A tryptophan on a helix marked one side of the binding site on this target, a DNA (cytosine-5-)-methyltransferase from Alphaproteobacteria. The site continued across strands and loops rich in aromatic and basic residues, and the binder was an antibody Fv. All structures and binding outcomes described here were computed, and none came from an assay.

Target sequence: MSTDLARKLRRDATDAEMAMWRMLRASQLAGAKFRRQRPLGPYIVDFISFSHRLVIECDGGQHAGSSDDAKRDAWLACQGFRILRFWNHDILTNPEGILTTILAALGSP

Starting design: VH: QVQLQESGPGLVKPSETLSLTCTVSGFSDDDFFIHWVRQAPGKGLEWLGVINYDGFTAYNTPFTSRLTISVDTSKNQFSLKLSSVTAADTAVYYCARSDLEGMDHWGQGTLVTVSS VL: EIVLTQSPDFQSVTPKEKVTITCRASQSVSSRLHWYQQKPDQSPKLLIKHASTLLSGIPSRFSGSGSGTDFTLTINSLEAEDAATYYCQQYNPFPYTFGQGTKLEIK

Co-folded model of the target and the binder:
């Protein structure tokens, strides 16, 4: 991977996480409180609402298909959490679609 | 240093509600879970349920109809209410802190006896 | 609900012996199992988390192993202070459950 490509991927990950936090913060989505970069058992999650049992992960592609991701997702599901995973590119370029999906998850029992 | 202390009446009459409070201190943030665990005299440990500051709760299946765990965030107090008690609910009751990976700090426990 | 069955229920042991306690889960819990020690009239104390991770301050004579359904706590050279009841506890999934306990006494 070129140094320029690696630098761009890090900027996009930071920007996507900031964009996601801007959507989630201050309980602005259906009153749901989110915490970011939070330890949960043996894992650290990008964003979590405990009251709605919802985890949101921003994905830059380096985690796709790893066995560690599958183990974490299974553990979270066993603890009663639903997981939404979004590509960083989609967060940056289609925030309205991301928001619609998150709101649907927060409204679903 | 992290400290947990259970408090409440040591004697409860059958059919009434057992009510306990766990007071916590020494935490640097509110990112933790409080579990309730009980131990009948001479018996093993029984997990009752868990709560955190953000409204996460989970209860052990036999207790879902009788048990309520709650938190008062202004006082850092976690409460347990167990309704319709019988002699089978006589036990030492513990509160314990975790990060969902392990209960690494425990209160001293409080004995509750259910008797007429 | 996941049932944890410990073996043995009770063991009378001599100091310096190697002691092995087993915990069997009714279904796989991967490595999501903890071990606790409870001395008489004391609160439980977490010894080992995630099947094999020894907590800080716990003597190195304690070790844990296993994955899936079969787990082992080992005390390689028993000390008199290790007389206690030992519990396994799973955290996958809720409700969390404990084994029935294994009591160790000194001969």
């Amino acid at each position: 991977m070129s140094t320029d490509l690696a630098r761009k991927l890090r900027r996009d990950a930071t920007d996507a996480e900031m964009a996601m936090w801007r959507m989630l913060r201050a309980s602005q989505l259906a009153g749901a409180k989110f915490r970011r970069q939070r330890p949960l058992g043996p894992y650290i999650v990008d964003f979590i609402s405990f009251s709605h049992r919802l985890v949101i992960e921003c994905d830059g592609g380096q985690h796709a298909g790893s066995s560690d991701d599958a183990k974490r997702d299974a553990w979270l599901a066993c603890q009663g959490f639903r997981i939404l995973r979004f590509w960083n590119h989609d967060i940056l370029t289609n925030p309205e679609g991301i928001l619609t999906t998150i709101l649907a998850a927060l409204g679903s029992p | 240093q992290v400290q947990l202390q259970e408090s409440g009446p040591g004697l409860v009459k059958p059919s009434e509600t057992l009510s306990l409070t766990c007071t916590v201190s020494g935490f640097s943030d509110d990112d933790f879970f409080i579990h309730w665990v009980r131990q009948a005299p001479g018996k093993g440990l029984e997990w009752l349920g868990v709560i955190n500051y953000d409204g996460f709760t989970a209860y052990n299946t036999p207790f879902t109809s009788r048990l309520t765990i709650s938190v008062d965030t202004s006082k850092n107090q976690f409460s347990l209410k167990l309704s319709s008690v019988t002699a089978a609910d006589t036990a030492v009751y513990y509160c314990a802190r975790s990060d969902l990976e392990g209960m690494d700090h425990w209160g001293q426990g409080t004995l509750v006896t259910v008797s007429s | 609900e996941i049932v944890l069955t410990q073996s043995p229920d009770f063991q009378s042991v001599t100091p310096k012996e190697k002691v092995t306690i087993t915990c069997r889960a009714s279904q796989s819990v991967s490595s999501r199992l903890h071990w606790y020690q409870q001395k008489p009239d004391q609160s439980p104390k977490l010894l080992i988390k995630h099947a094999s991770t020894l907590l800080s301050g716990i003597p190195s004579r304690f070790s844990g192993s296993g994955s899936g359904t079969d787990f082992t706590l080992t005390i390689n050279s028993l000390e008199a202070e290790d007389a206690a009841t030992y519990y396994c506890q799973q955290y996958n999934p809720f409700p969390y459950t404990f084994g029935q306990g294994t009591k160790l006494e000194i001969k």

Antibody residues are labelled heavy or light and numbered sequentially along each chain. Each variant was compared with the parent, the best design up to that point.

The first variant carried light R32F, in CDR-L1, where the arginine had rested against target W75. Predicted affinity increased sharply. The phenylalanine kept that contact and also reached target P42, Y43 and K71. Elsewhere, heavy D30 gained a backbone hydrogen bond to target R35, while heavy D31 and D99 gained salt bridges to target R35 and R38, respectively. An aromatic ring probably suited this cluster of rings better than a flexible cation beside a lysine. The variant became the parent.

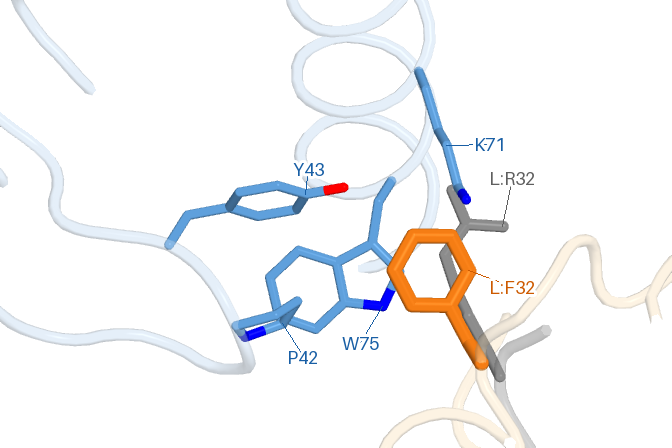
Light R32F, with the old side chain in gray, the new one in orange, and target P42, Y43, K71 and W75 in blue. Only one of the repeated predictions is pictured each time, with dashes for its possible hydrogen bonds; the text follows the consensus of the predictions, so the two can differ.

In CDR-L2, light H50F replaced a histidine that touched target P42. The result was a large predicted loss. Although the new ring met target G41 and P42, heavy E101 lost its contact with that proline, and heavy D31 lost a backbone hydrogen bond to target R38. The larger, nonpolar ring may have disturbed the fit of the heavy chain.

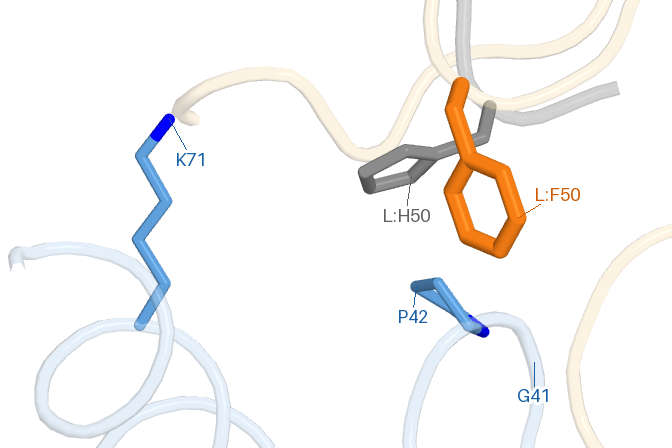
Light H50F beside target G41, P42 and K71.

Light F32D put an aspartate in place of the ring lying among target P42, Y43, K71 and W75. This variant underperformed badly in silico, and no reliable bound arrangement emerged. A short, charged side chain presumably could not cover the patch and would be costly to strip of water there.

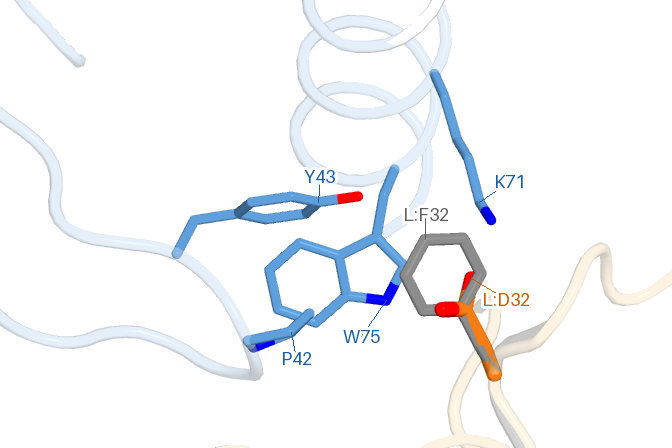
Light F32D, overlaid on the parent's pose, with target P42, Y43, K71 and W75.

Heavy N52K changed a CDR-H2 asparagine that sat against target F50. The predicted effect was strongly negative. The antibody could not be placed with confidence, so any explanation was tentative, but lysine may have been too long for the space, with its charge an added burden near target R35 and R38.

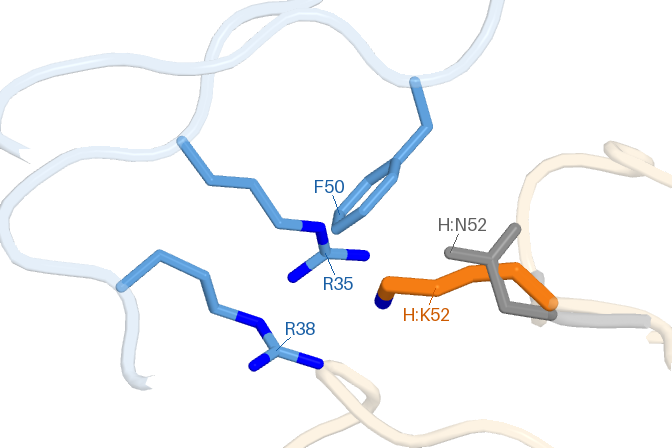
Heavy N52K, overlaid on the parent's pose, with target R35, R38 and F50.

The CDR-H1 substitution heavy F33L exchanged a ring in contact with target L40 and F50 for a branched side chain. The variant was expected to be a much weaker binder, and its position on the target was uncertain. Since leucine is also hydrophobic, the ring's size and flat face were probably what mattered.

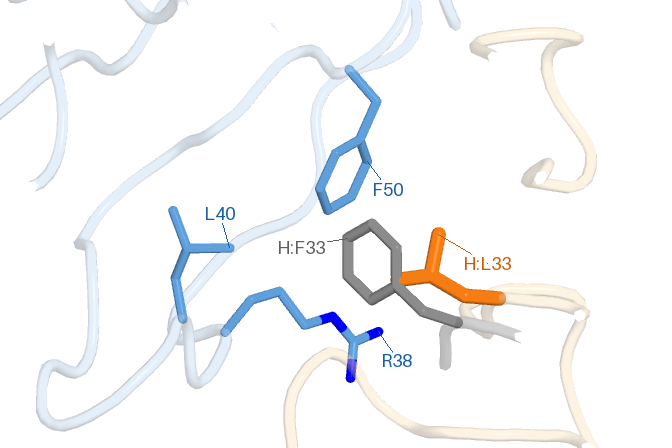
Heavy F33L near target R38, L40 and F50.

Light N92V altered CDR-L3, where the asparagine had touched target W75 and C78. It outperformed the parent in silico. The valine stayed against target C78 and made a backbone hydrogen bond to target Q79, but it did not reach the tryptophan, and light P93 lost its contact with the cysteine. A valine side chain cannot form hydrogen bonds, so its branching may have helped by settling the loop's backbone against the helix. It was carried forward alongside light R32F.

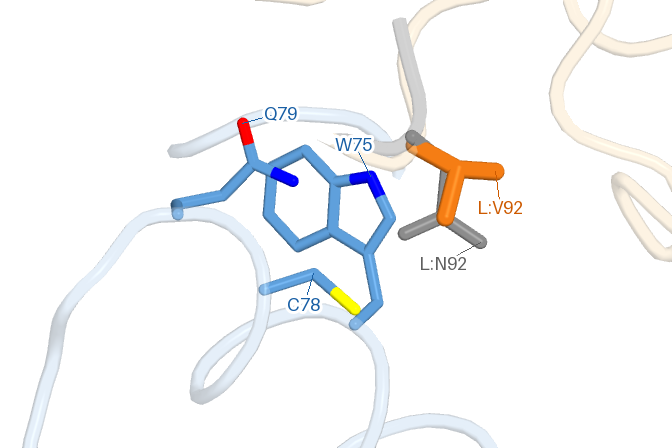
Light N92V with target W75, C78 and Q79.

Heavy D54Y replaced a CDR-H2 aspartate that formed salt bridges with target K33 and R35 and also touched target F50. Predicted affinity decreased steeply. The tyrosine lay against target F50 and S51, and both bridges were gone. Other contacts shifted too: heavy D30 paired with target K33, for example, while heavy F33 left target L40 and heavy F56 left target F50. The new contacts apparently could not make up for an acid held between two basic residues.

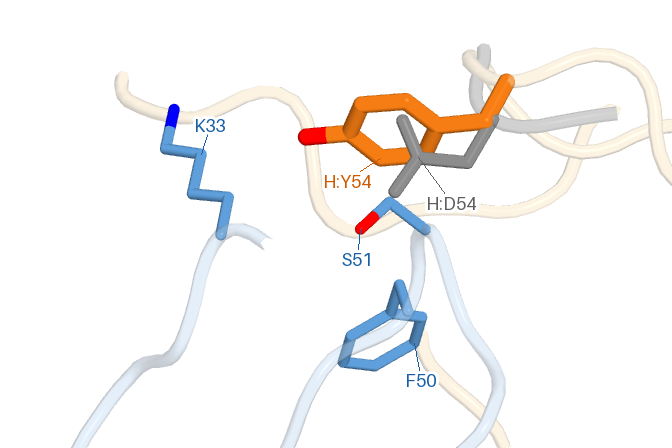
Heavy D54Y, with the parent overlaid on the new pose, near target K33, F50 and S51.

With heavy N52Y, the asparagine next to target F50 became an aromatic residue. A large predicted loss followed, with no trustworthy model of the complex. Tyrosine and lysine differ in chemistry but are both much larger than asparagine, which suggested that room was limited at this position.

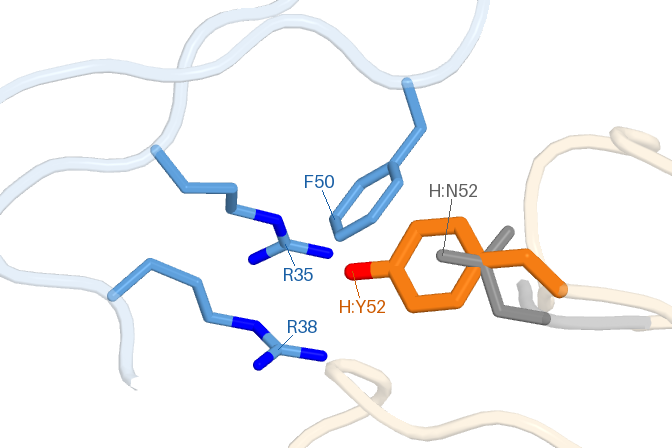
Heavy N52Y among target R35, R38 and F50.

Heavy F56R changed the CDR-H2 ring that leaned on target F50, R53 and F81. In silico, the variant underperformed by a wide margin, and its binding mode was unresolved. Arginine probably matched the two target rings poorly while bringing a like charge close to target R53.

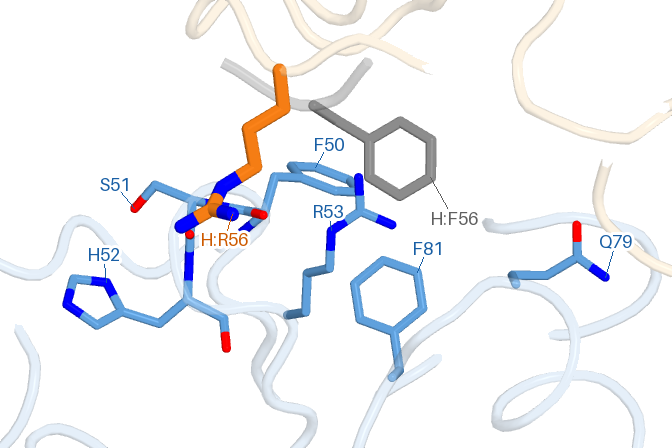
Heavy F56R, overlaid on the parent's pose, with target F50, S51, H52, R53, Q79 and F81.

In CDR-H3, heavy D99N neutralized an aspartate that had a salt bridge to target R38 and a backbone-to-backbone hydrogen bond with target G41. Predicted affinity was essentially unchanged. The asparagine kept the backbone bond, hydrogen-bonded to target R38, and touched target P39 while bonding to its backbone. Heavy D30 lost its backbone bond to target R35. The new hydrogen bonds plausibly offset the missing charge, and the parent was retained.

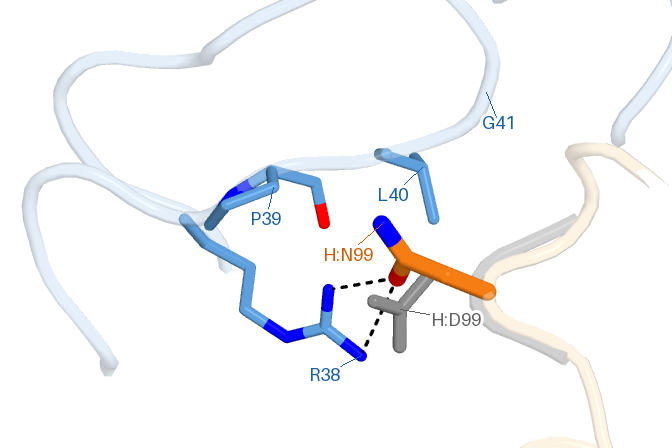
Heavy D99N alongside target R38, P39, L40 and G41.

Heavy F56W enlarged the ring facing target F50, R53 and F81. Its predicted effect was markedly negative. Tryptophan reached the same residues, so the local contacts did not explain the result. However, heavy D54 no longer lay against target K33, and heavy D30 lost its backbone bond to target R35, hinting that the extra bulk shifted the loops. Together with the arginine variant, this suggested a need for phenylalanine's particular shape.

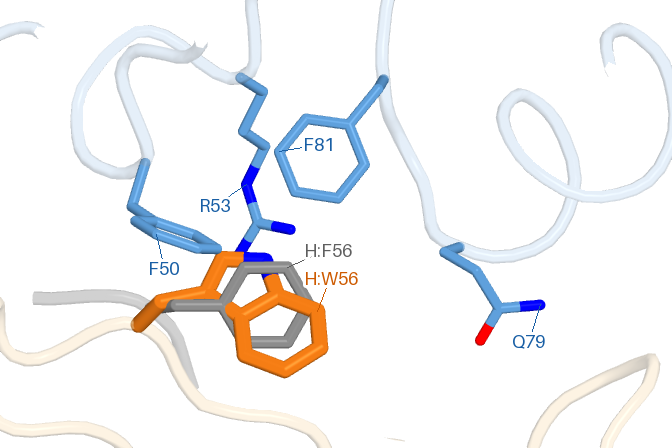
Heavy F56W with target F50, R53, Q79 and F81.

Heavy D54V swapped the aspartate that bridged target K33 and R35, and touched target F50, for a nonpolar residue of similar size. This variant was expected to bind far more weakly, and it yielded no dependable pose. As both valine and tyrosine fared poorly here, the lost negative charge was the likeliest common cause.

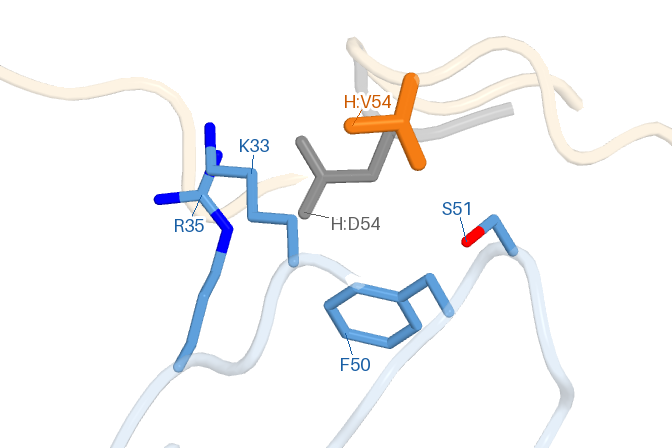
Heavy D54V, overlaid on the parent's pose, with target K33, R35, F50 and S51.

Light F32V shortened the side chain spanning target P42, Y43, K71 and W75. The predicted loss was large. Valine reached only the proline, and other contacts disappeared: heavy D99's salt bridge to target R38, heavy E101's contact with target P42, and light Y91's packing against target W75. Given that arginine and aspartate also trailed phenylalanine, the position seemed to need a side chain both nonpolar and broad.

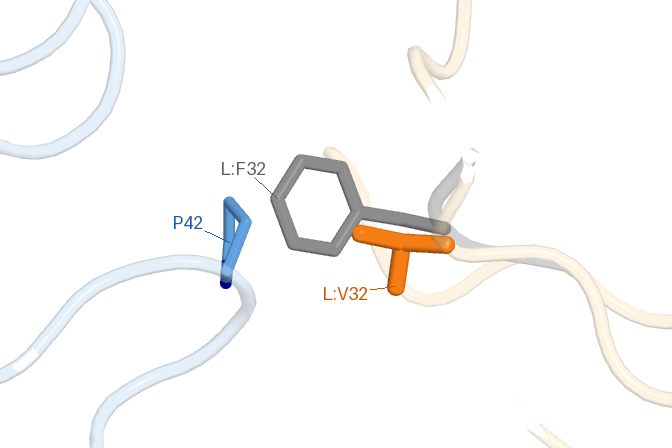
Light F32V, with the parent overlaid on the new pose, next to target P42.

Heavy A58E changed a CDR-H2 alanine that had no consistent contact with the target. The substitution brought a predicted gain. The glutamate formed a salt bridge with target R53, which heavy F56 and the backbone of heavy T57 had engaged from the start. Its length probably let it reach a charge that alanine left unpaired. This variant became the parent.

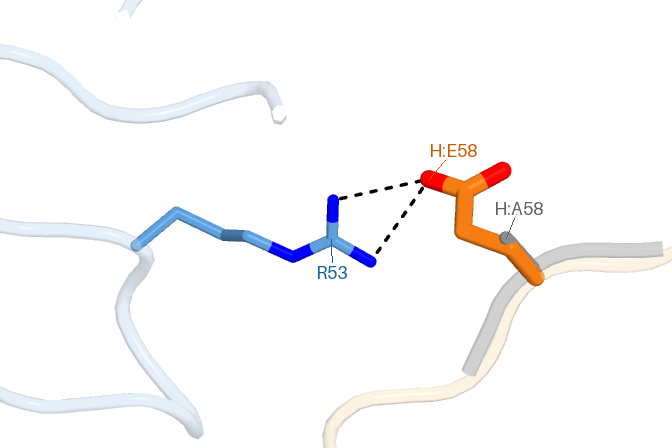
Heavy A58E and target R53.

Heavy E101M replaced a CDR-H3 glutamate lying over target G41 and P42. The predicted effect was neutral. Methionine covered the same residues, although light S31 lost a hydrogen bond to target K71. The position seemed to rely more on the side chain's carbon stem than on its charge. The parent kept its glutamate.

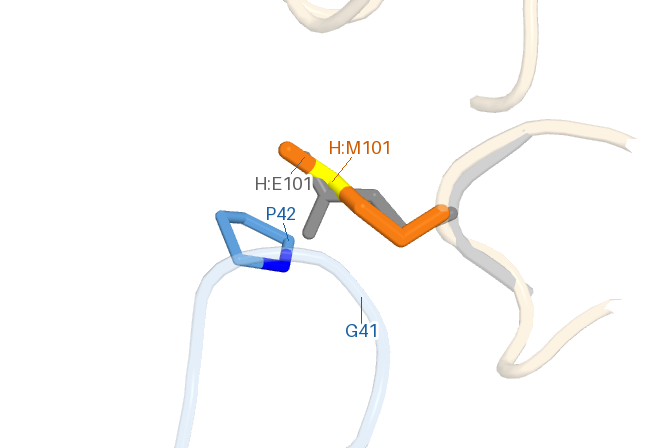
Heavy E101M beside target G41 and P42.

The best design overall was light R32F + light N92V + heavy A58E. It far outperformed the starting design in silico, and its interface was predicted with confidence.

Final design: VH: QVQLQESGPGLVKPSETLSLTCTVSGFSDDDFFIHWVRQAPGKGLEWLGVINYDGFTEYNTPFTSRLTISVDTSKNQFSLKLSSVTAADTAVYYCARSDLEGMDHWGQGTLVTVSS VL: EIVLTQSPDFQSVTPKEKVTITCRASQSVSSFLHWYQQKPDQSPKLLIKHASTLLSGIPSRFSGSGSGTDFTLTINSLEAEDAATYYCQQYVPFPYTFGQGTKLEIK

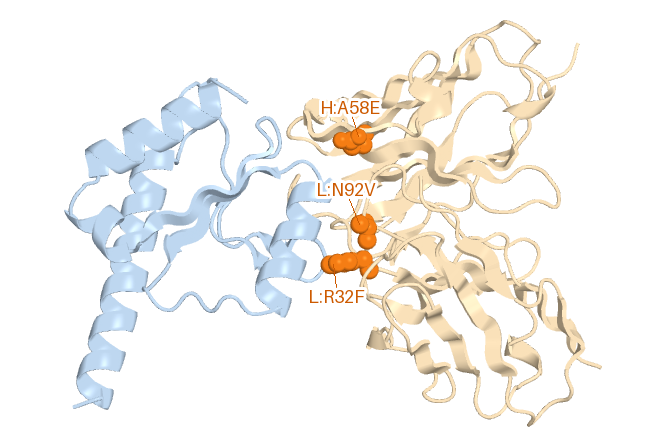
The final complex, with the target in pale blue, the antibody in pale orange, and the side chains that differ from the start as orange spheres.

For this target, the predictions favored well-fitted rings on two nonpolar patches. Light F32 covered target P42, Y43, K71 and W75, while heavy F33 and F56 surrounded target F50. They also favored acids facing the basic residues: heavy D54 for target K33 and R35, and heavy E58 for target R53. Heavy D30 and D31 added modelled salt bridges but were never varied. Compact side chains were preferred at heavy N52 and at light V92, beside the target helix. Charge was dispensable at heavy D99 and E101, at least when the replacement kept similar contacts.

The predictions argued against shrinking the rings at light F32 or heavy F33, putting a charge at light F32 or heavy F56, and removing the acid at heavy D54. They also disfavored the bulkier side chains tried at heavy N52, heavy F56 and light H50, even where the larger residue still touched its old partners.